Changing a minibinder against transcription elongation factor 1 homolog

The starting design is a helical minibinder of 66 residues, modelled with its first and third helices against the target, eukaryotic transcription elongation factor 1 homolog. All structures and binding effects described here come from prediction, with none measured in a laboratory.

Target sequence: MGKRKSSRKPQGSKKREPLETQFTCLFCNHPKAVTCKIDTTARIGYLKCKVCGQEWSHDTDALSEPIDVYSLWIDACEEVNKEN

Starting binder: MSEEEERKKRLWRRLKRQAIQGILQMKEQGIIDEEKIREFIENFAEKFAEIGMLEKFLRMVKIILN

Co-folded model of the target and the binder:
């Protein structure tokens, strides 16, 4: 007994689960070797592997997150694998 | 493009995020049980099939697990 909810200020913790920004490299398979970043102004996402040095970029939209850049990279690798 | 197709596009993006995170998490935890991996894939395959993206999901899995 004695529950008190008093939230006058929006000081409630902004608990957002952080989306990952580091991923396993598709070329060297080192975990967390690839870092994905997004330039929200230019709407370009890019990534770089700190182990093997792979770099890649692609257009993004306003709702894109770093994991979406990784997802697009998977799609691109899929196409290269198909055609030599 | 209908409103329904736009909602499917947003769902597609969300499902891809979840699938990628789940697969990579299993790899990092050392989960190499083929049966558990297959179970995970089959569960997501059903969801992706509902939005017409099953083939792309399966290719994504192959690339990540390679």
């Amino acid at each position: 007994m004695g529950k008190r909810k008093s939230s006058r200020k929006p000081q409630g913790s902004k608990k957002r689960e952080p989306l990952e920004t580091q991923f396993t490299c598709l070329f060297c398979n080192h975990p967390k070797a690839v870092t994905c970043k997004i330039d929200t102004t230019a709407r370009i996402g890019y990534l770089k592997c700190k182990v093997c040095g792979q770099e890649w970029s692609h257009d993004t939209d306003a709702l894109s997150e770093p994991i979406d850049v990784y997802s697009l990279w998977i799609d691109a690798c899929e196409e290269v694998n198909k055609e030599n | 493009m209908s409103e329904e197709e736009e909602r499917k596009k947003r769902l597609w993006r969300r499902l891809k995020r979840q699938a990628i995170q789940g697969i990579l998490q299993m790899k990092e935890q050392g989960i190499i049980d083929e049966e558990k991996i297959r179970e995970f894939i089959e569960n997501f395959a059903e969801k992706f099939a509902e939005i017409g993206m099953l083939e792309k999901f399966l290719r994504m899995v192959k690339i990540i697990l390679n």

The binder's Ile20, Leu24, Met60, Ile63 and Ile64 cover a hydrophobic patch made of target Phe23, Leu26, Ile67, Tyr70 and Ile74. The surface beside it is acidic. Binder Arg13 pairs with target Asp61, Arg17 with target Asp68, Lys16 and Lys56 with target Asp75, and Arg59 with target Glu78.

Each round starts from the best design so far, the template. Residues belong to the binder unless marked as the target's.

Round 1. With Arg17 to Trp and Asn66 to Leu, predicted binding falls far short of the template's. Arg17 forms a salt bridge with target Asp68 and a hydrogen bond to the backbone of target Leu63, while Asn66 only grazes target Asn29. The variant cannot be placed reliably. Losing the arginine is the likelier cause, though the changes are not separated.

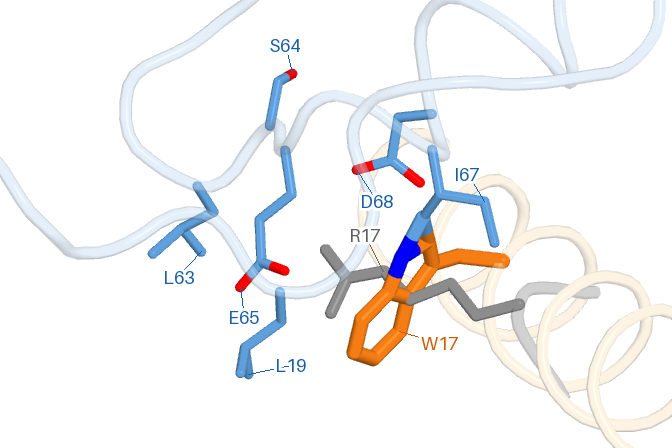
Arg17 to Trp near target Leu63, Glu65, Ile67 and Asp68, with the old side chain gray, the new one orange and target residues blue. In every panel, a dashed line is a polar contact in that particular model; the text counts only contacts that most of the models share.

Round 2. Lys16 to Arg and Gly22 to Asp strengthen modelled engagement, and both are kept. Arg16 retains the salt bridge to target Asp75 and rests against target Ser71, while Lys56 gains a bridge to target Glu78. Position 22 makes no lasting contact either way, so arginine's broader charged group plausibly supplies the gain.

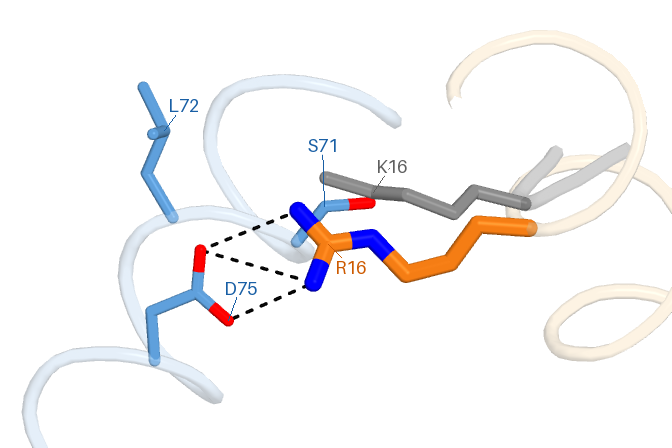
Lys16 to Arg beside target Ser71, Leu72 and Asp75.

Round 3. With Gln18 to Tyr and Phe44 to Tyr, predicted recognition is better, and this becomes the template. Unlike the glutamine, Tyr18 hydrogen bonds to the backbone of target Ser13. Gln21 also picks up target Leu19 and the backbone of target Glu20. Position 44 stays out of contact, which suggests the benefit comes from helix 1 meeting the target's N-terminal region.

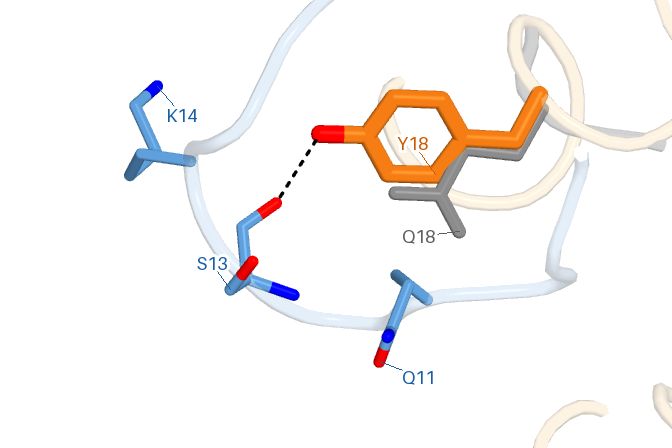
Gln18 to Tyr near target Gln11, Ser13 and Lys14, with the old binder overlaid on the new pose.

Round 4. The variant with Arg16 to Lys and Gln25 to Glu underperforms the template in predicted binding. Lys16 still pairs with target Asp75, and neither residue at 25 holds a contact. However, Gln21 loses its new contacts, and Arg13 loses a hydrogen bond to the backbone of target Leu63. Lysine may seat the helix differently, though the added acid could also matter.

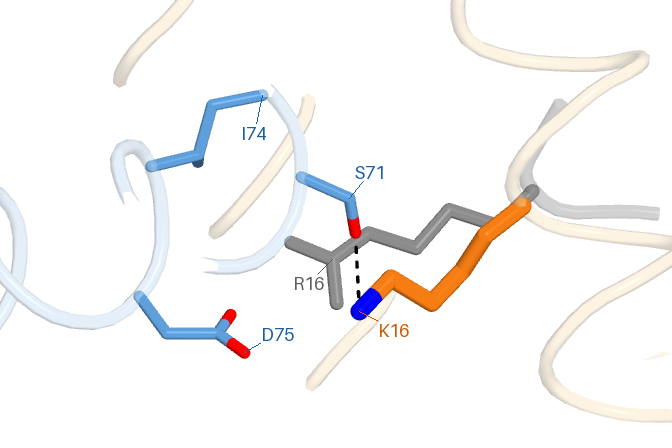
Arg16 to Lys beside target Ser71, Ile74 and Asp75.

Round 5. Arg16 to Glu, on its own, sharply weakens computed engagement. Glu16 still touches target Ser71, but it puts a negative charge beside target Asp75, where there was a salt bridge. Lys56 also loses target Glu78. Trading attraction for repulsion is the natural explanation.

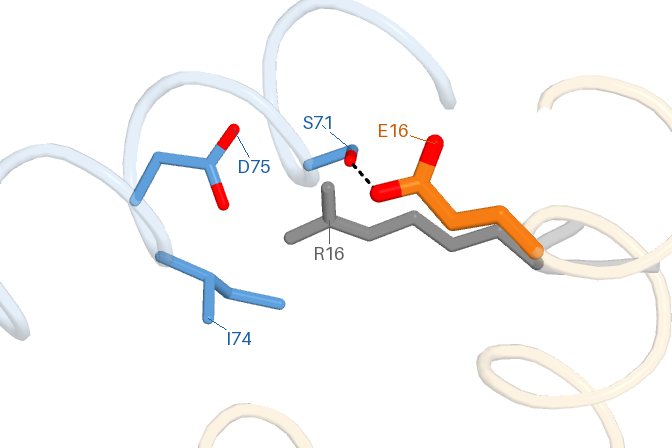
Arg16 to Glu beside target Ser71, Ile74 and Asp75.

Round 6. With Arg16 to Tyr and Asn66 to Gln, predicted recognition is far poorer. No dependable pose emerges, so the new contacts are unknown. Tyrosine cannot replace the salt bridge to target Asp75, which probably matters more than altering the peripheral Asn66.

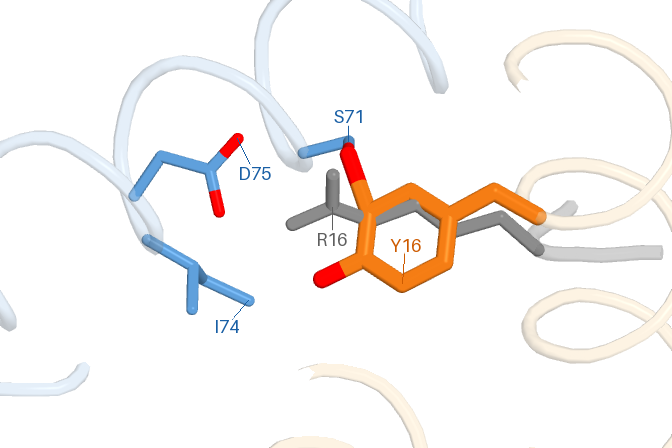
Arg16 to Tyr, shown with target Ser71, Ile74 and Asp75.

Round 7. Asp22 to Tyr with Lys56 to Asn gives modelled binding below the template's. Position 22 has no stable contact before or after. Lys56 bridges target Asp75 and Glu78, whereas the shorter, neutral asparagine holds neither, which likely accounts for the drop.

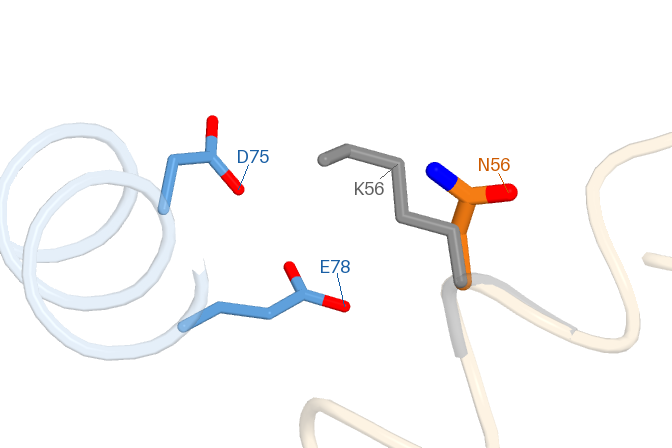
Lys56 to Asn, shown with target Asp75 and Glu78.

Round 8. With Arg14 to Trp and Ile63 to Trp, predicted engagement wanes. Trp14 finds a new contact on target Leu19. Trp63 keeps target Leu26 but exchanges target Ile74 for target Cys77, Glu78 and Asn81. Meanwhile, Arg13 rearranges and Lys56 loses target Glu78. The bulky rings may disturb more than they add.

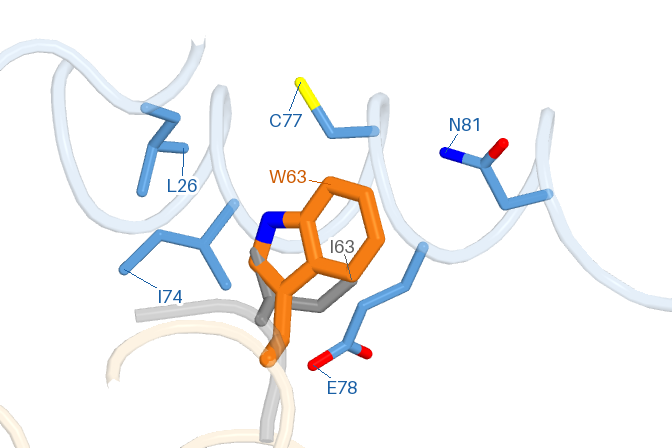
Ile63 to Trp among target Leu26, Ile74, Cys77, Glu78 and Asn81.

Round 9. Met1 to Ser improves computed recognition and is carried forward. Neither side chain makes a persistent contact with the target, so the contacts do not explain the gain.

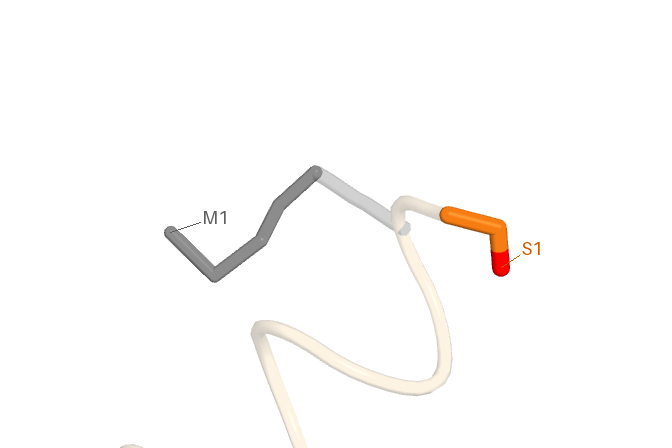
Met1 to Ser, with the old binder overlaid on the new pose and no target residue near enough to draw.

Round 10. With Arg17 to Met and Ile63 to Ser, predicted binding trails the template by a wide margin. Methionine cannot form arginine's salt bridge to target Asp68, and small, polar serine is a poor substitute for isoleucine against target Leu26 and Ile74. The variant's placement is uncertain, and either loss could be responsible.

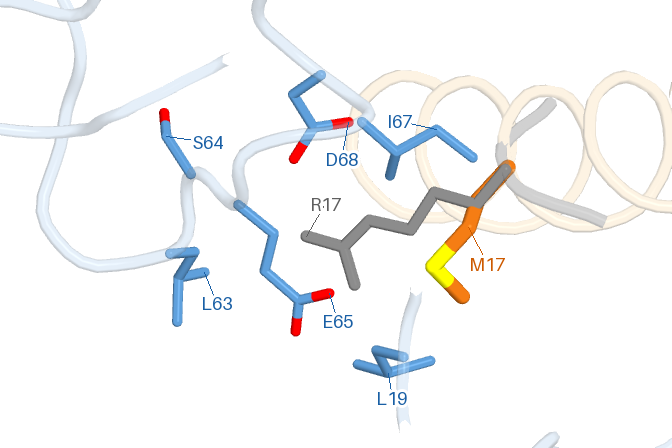
Arg17 to Met, shown with target Leu19, Leu63, Glu65, Ile67 and Asp68.

Round 11. Gln25 to Arg leaves expected engagement about the same, so the template stands. Arg25 forms a salt bridge with target Glu17, where glutamine had no regular partner. A charge pair on a loop may barely repay the cost of shedding water and losing flexibility.

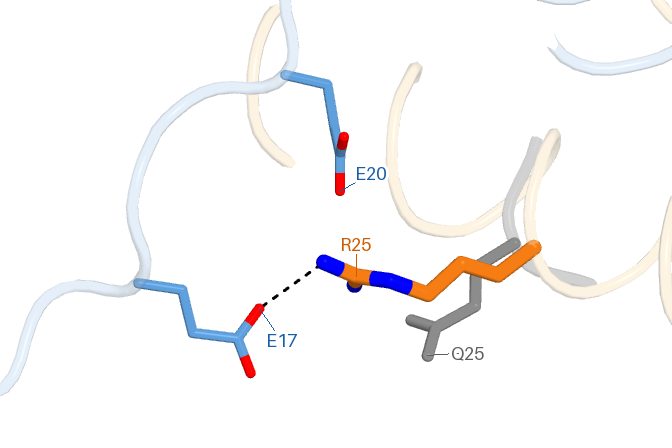
Gln25 to Arg near target Glu17 and Glu20.

Round 12. With Arg10 to Met, predicted recognition is intact but no better, and the change is not kept. Neither residue holds on to the target, which is consistent with this charge being dispensable.

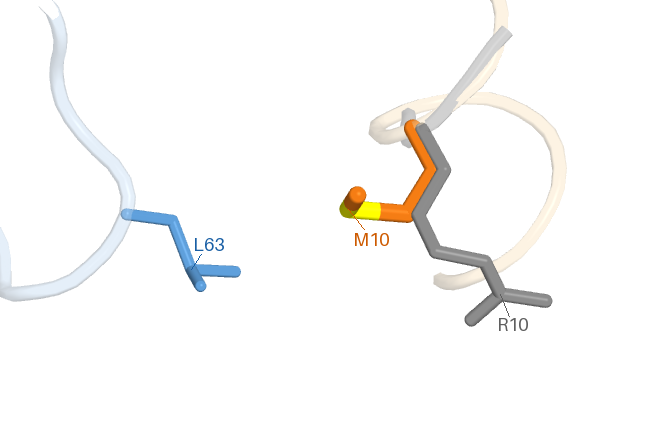
Arg10 to Met, shown with target Leu63.

Round 13. The variant with Arg14 to Tyr and Met60 to Asp outperforms the template in modelled binding and replaces it. The local contacts do not explain this. Position 14 has no settled partner either way, and Asp60 gives up methionine's packing against target Ile74 while sitting near the negative charges of target Asp75 and Glu78.

Elsewhere, Tyr18 gains target Leu19, Gln21 hydrogen bonds to the backbone of target Pro18, and Gln25 bonds to target Glu20. Gln21 leaves target Ile67, and Ile63 leaves target Leu26. A shift toward the N-terminal loop may outweigh the losses, but neither change can be credited alone.

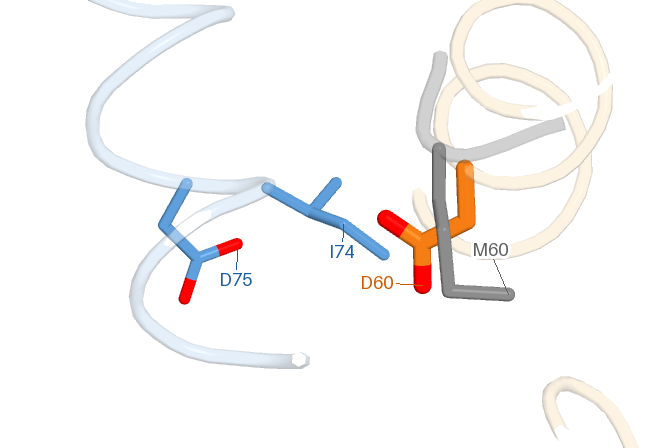
Met60 to Asp beside target Ile74 and Asp75.

Round 14. With Arg59 to Met, computed engagement is essentially unchanged, and the template keeps its arginine. Methionine loses the salt bridge to target Glu78 but still lies against that residue, so packing may be enough here.

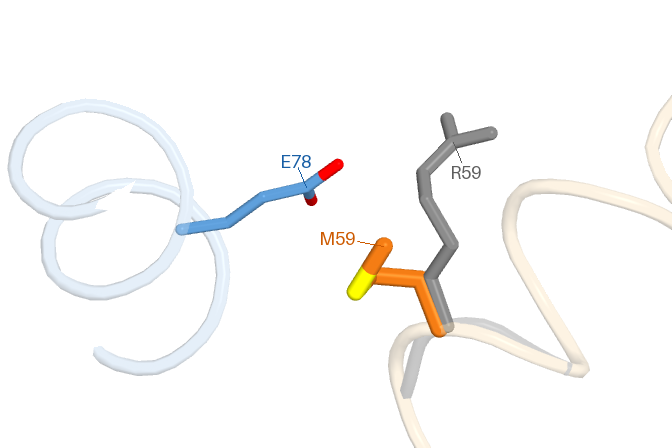
Arg59 to Met beside target Glu78.

Round 15. Arg10 to Leu and Arg16 to Lys make predicted recognition much poorer. Position 10 remains out of contact, and Lys16 keeps the bridge to target Asp75 but lacks arginine's packing and backbone hydrogen bond at target Ser71. Helix 3 gains some packing, while Gln25 loses its bond to target Glu20 and Glu28 its packing against target Lys32. Rounds 2, 4 and 12 point toward the lysine, without ruling out the leucine.

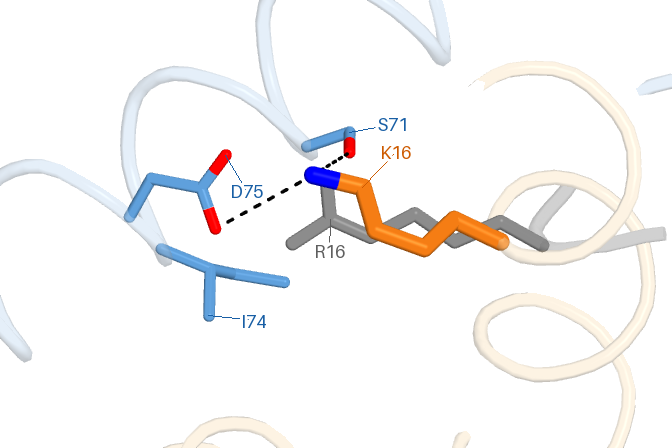
Arg16 to Lys, shown with target Ser71, Ile74 and Asp75.

Round 16. With Arg13 to Ile and Tyr18 to Glu, predicted binding drops far below the template's. Ile13 still touches target Leu63 but loses the salt bridge to target Asp61. Glu18 gives up tyrosine's packing against target Arg16 and Leu19. The binder adopts a different pose, suggesting that one or both original residues help to orient it.

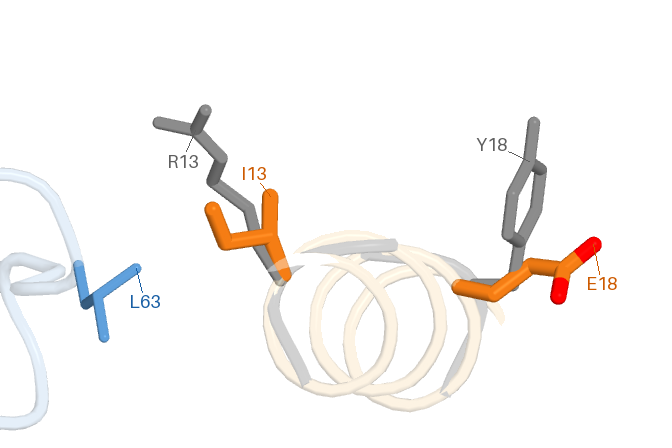
Arg13 to Ile and Tyr18 to Glu, shown with target Leu63 and the old binder overlaid on the new pose.

The best design overall comes from round 13 and is predicted to bind far better than the start, with a confidently modelled interface. It carries Met1 to Ser, Arg14 to Tyr, Lys16 to Arg, Gln18 to Tyr, Gly22 to Asp, Phe44 to Tyr and Met60 to Asp.

Final binder: SSEEEERKKRLWRYLRRYAIQDILQMKEQGIIDEEKIREFIENYAEKFAEIGMLEKFLRDVKIILN

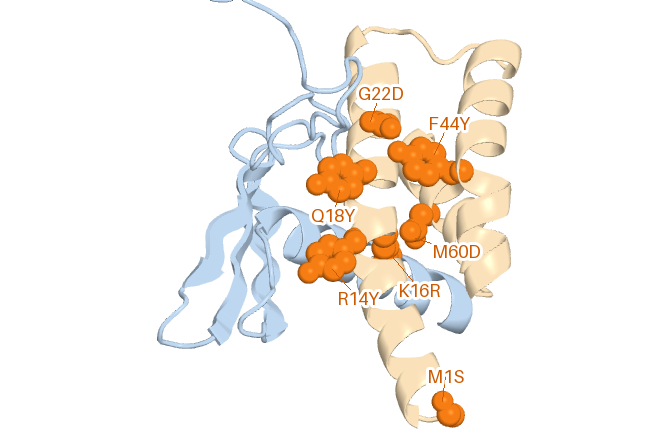
The whole final complex, with the target pale blue, the binder pale orange and side chains that differ from the start as orange spheres.

Against this target, the predictions favor positive side chains facing the acidic surface: Arg13, Arg16 and Arg17 for target Asp61, Asp75 and Asp68 respectively, and Lys56 for target Asp75 and Glu78. Of these, only position 16 is tested alone. They also favor an aromatic Tyr18 and a hydrogen-bonding Gln21 along the target's N-terminal loop. Aliphatic Ile20, Leu24, Ile63 and Ile64 cover the hydrophobic patch, although only Ile63 is varied. Positions 10 and 59 tolerate methionine, and position 25 tolerates arginine.

The predictions argue most directly against an acid at 16. On the evidence of paired changes, they also disfavor lysine or tyrosine there, loss of charge at 13, 17 or 56, glutamate at 18, and either a bulky ring or a small polar residue at 63.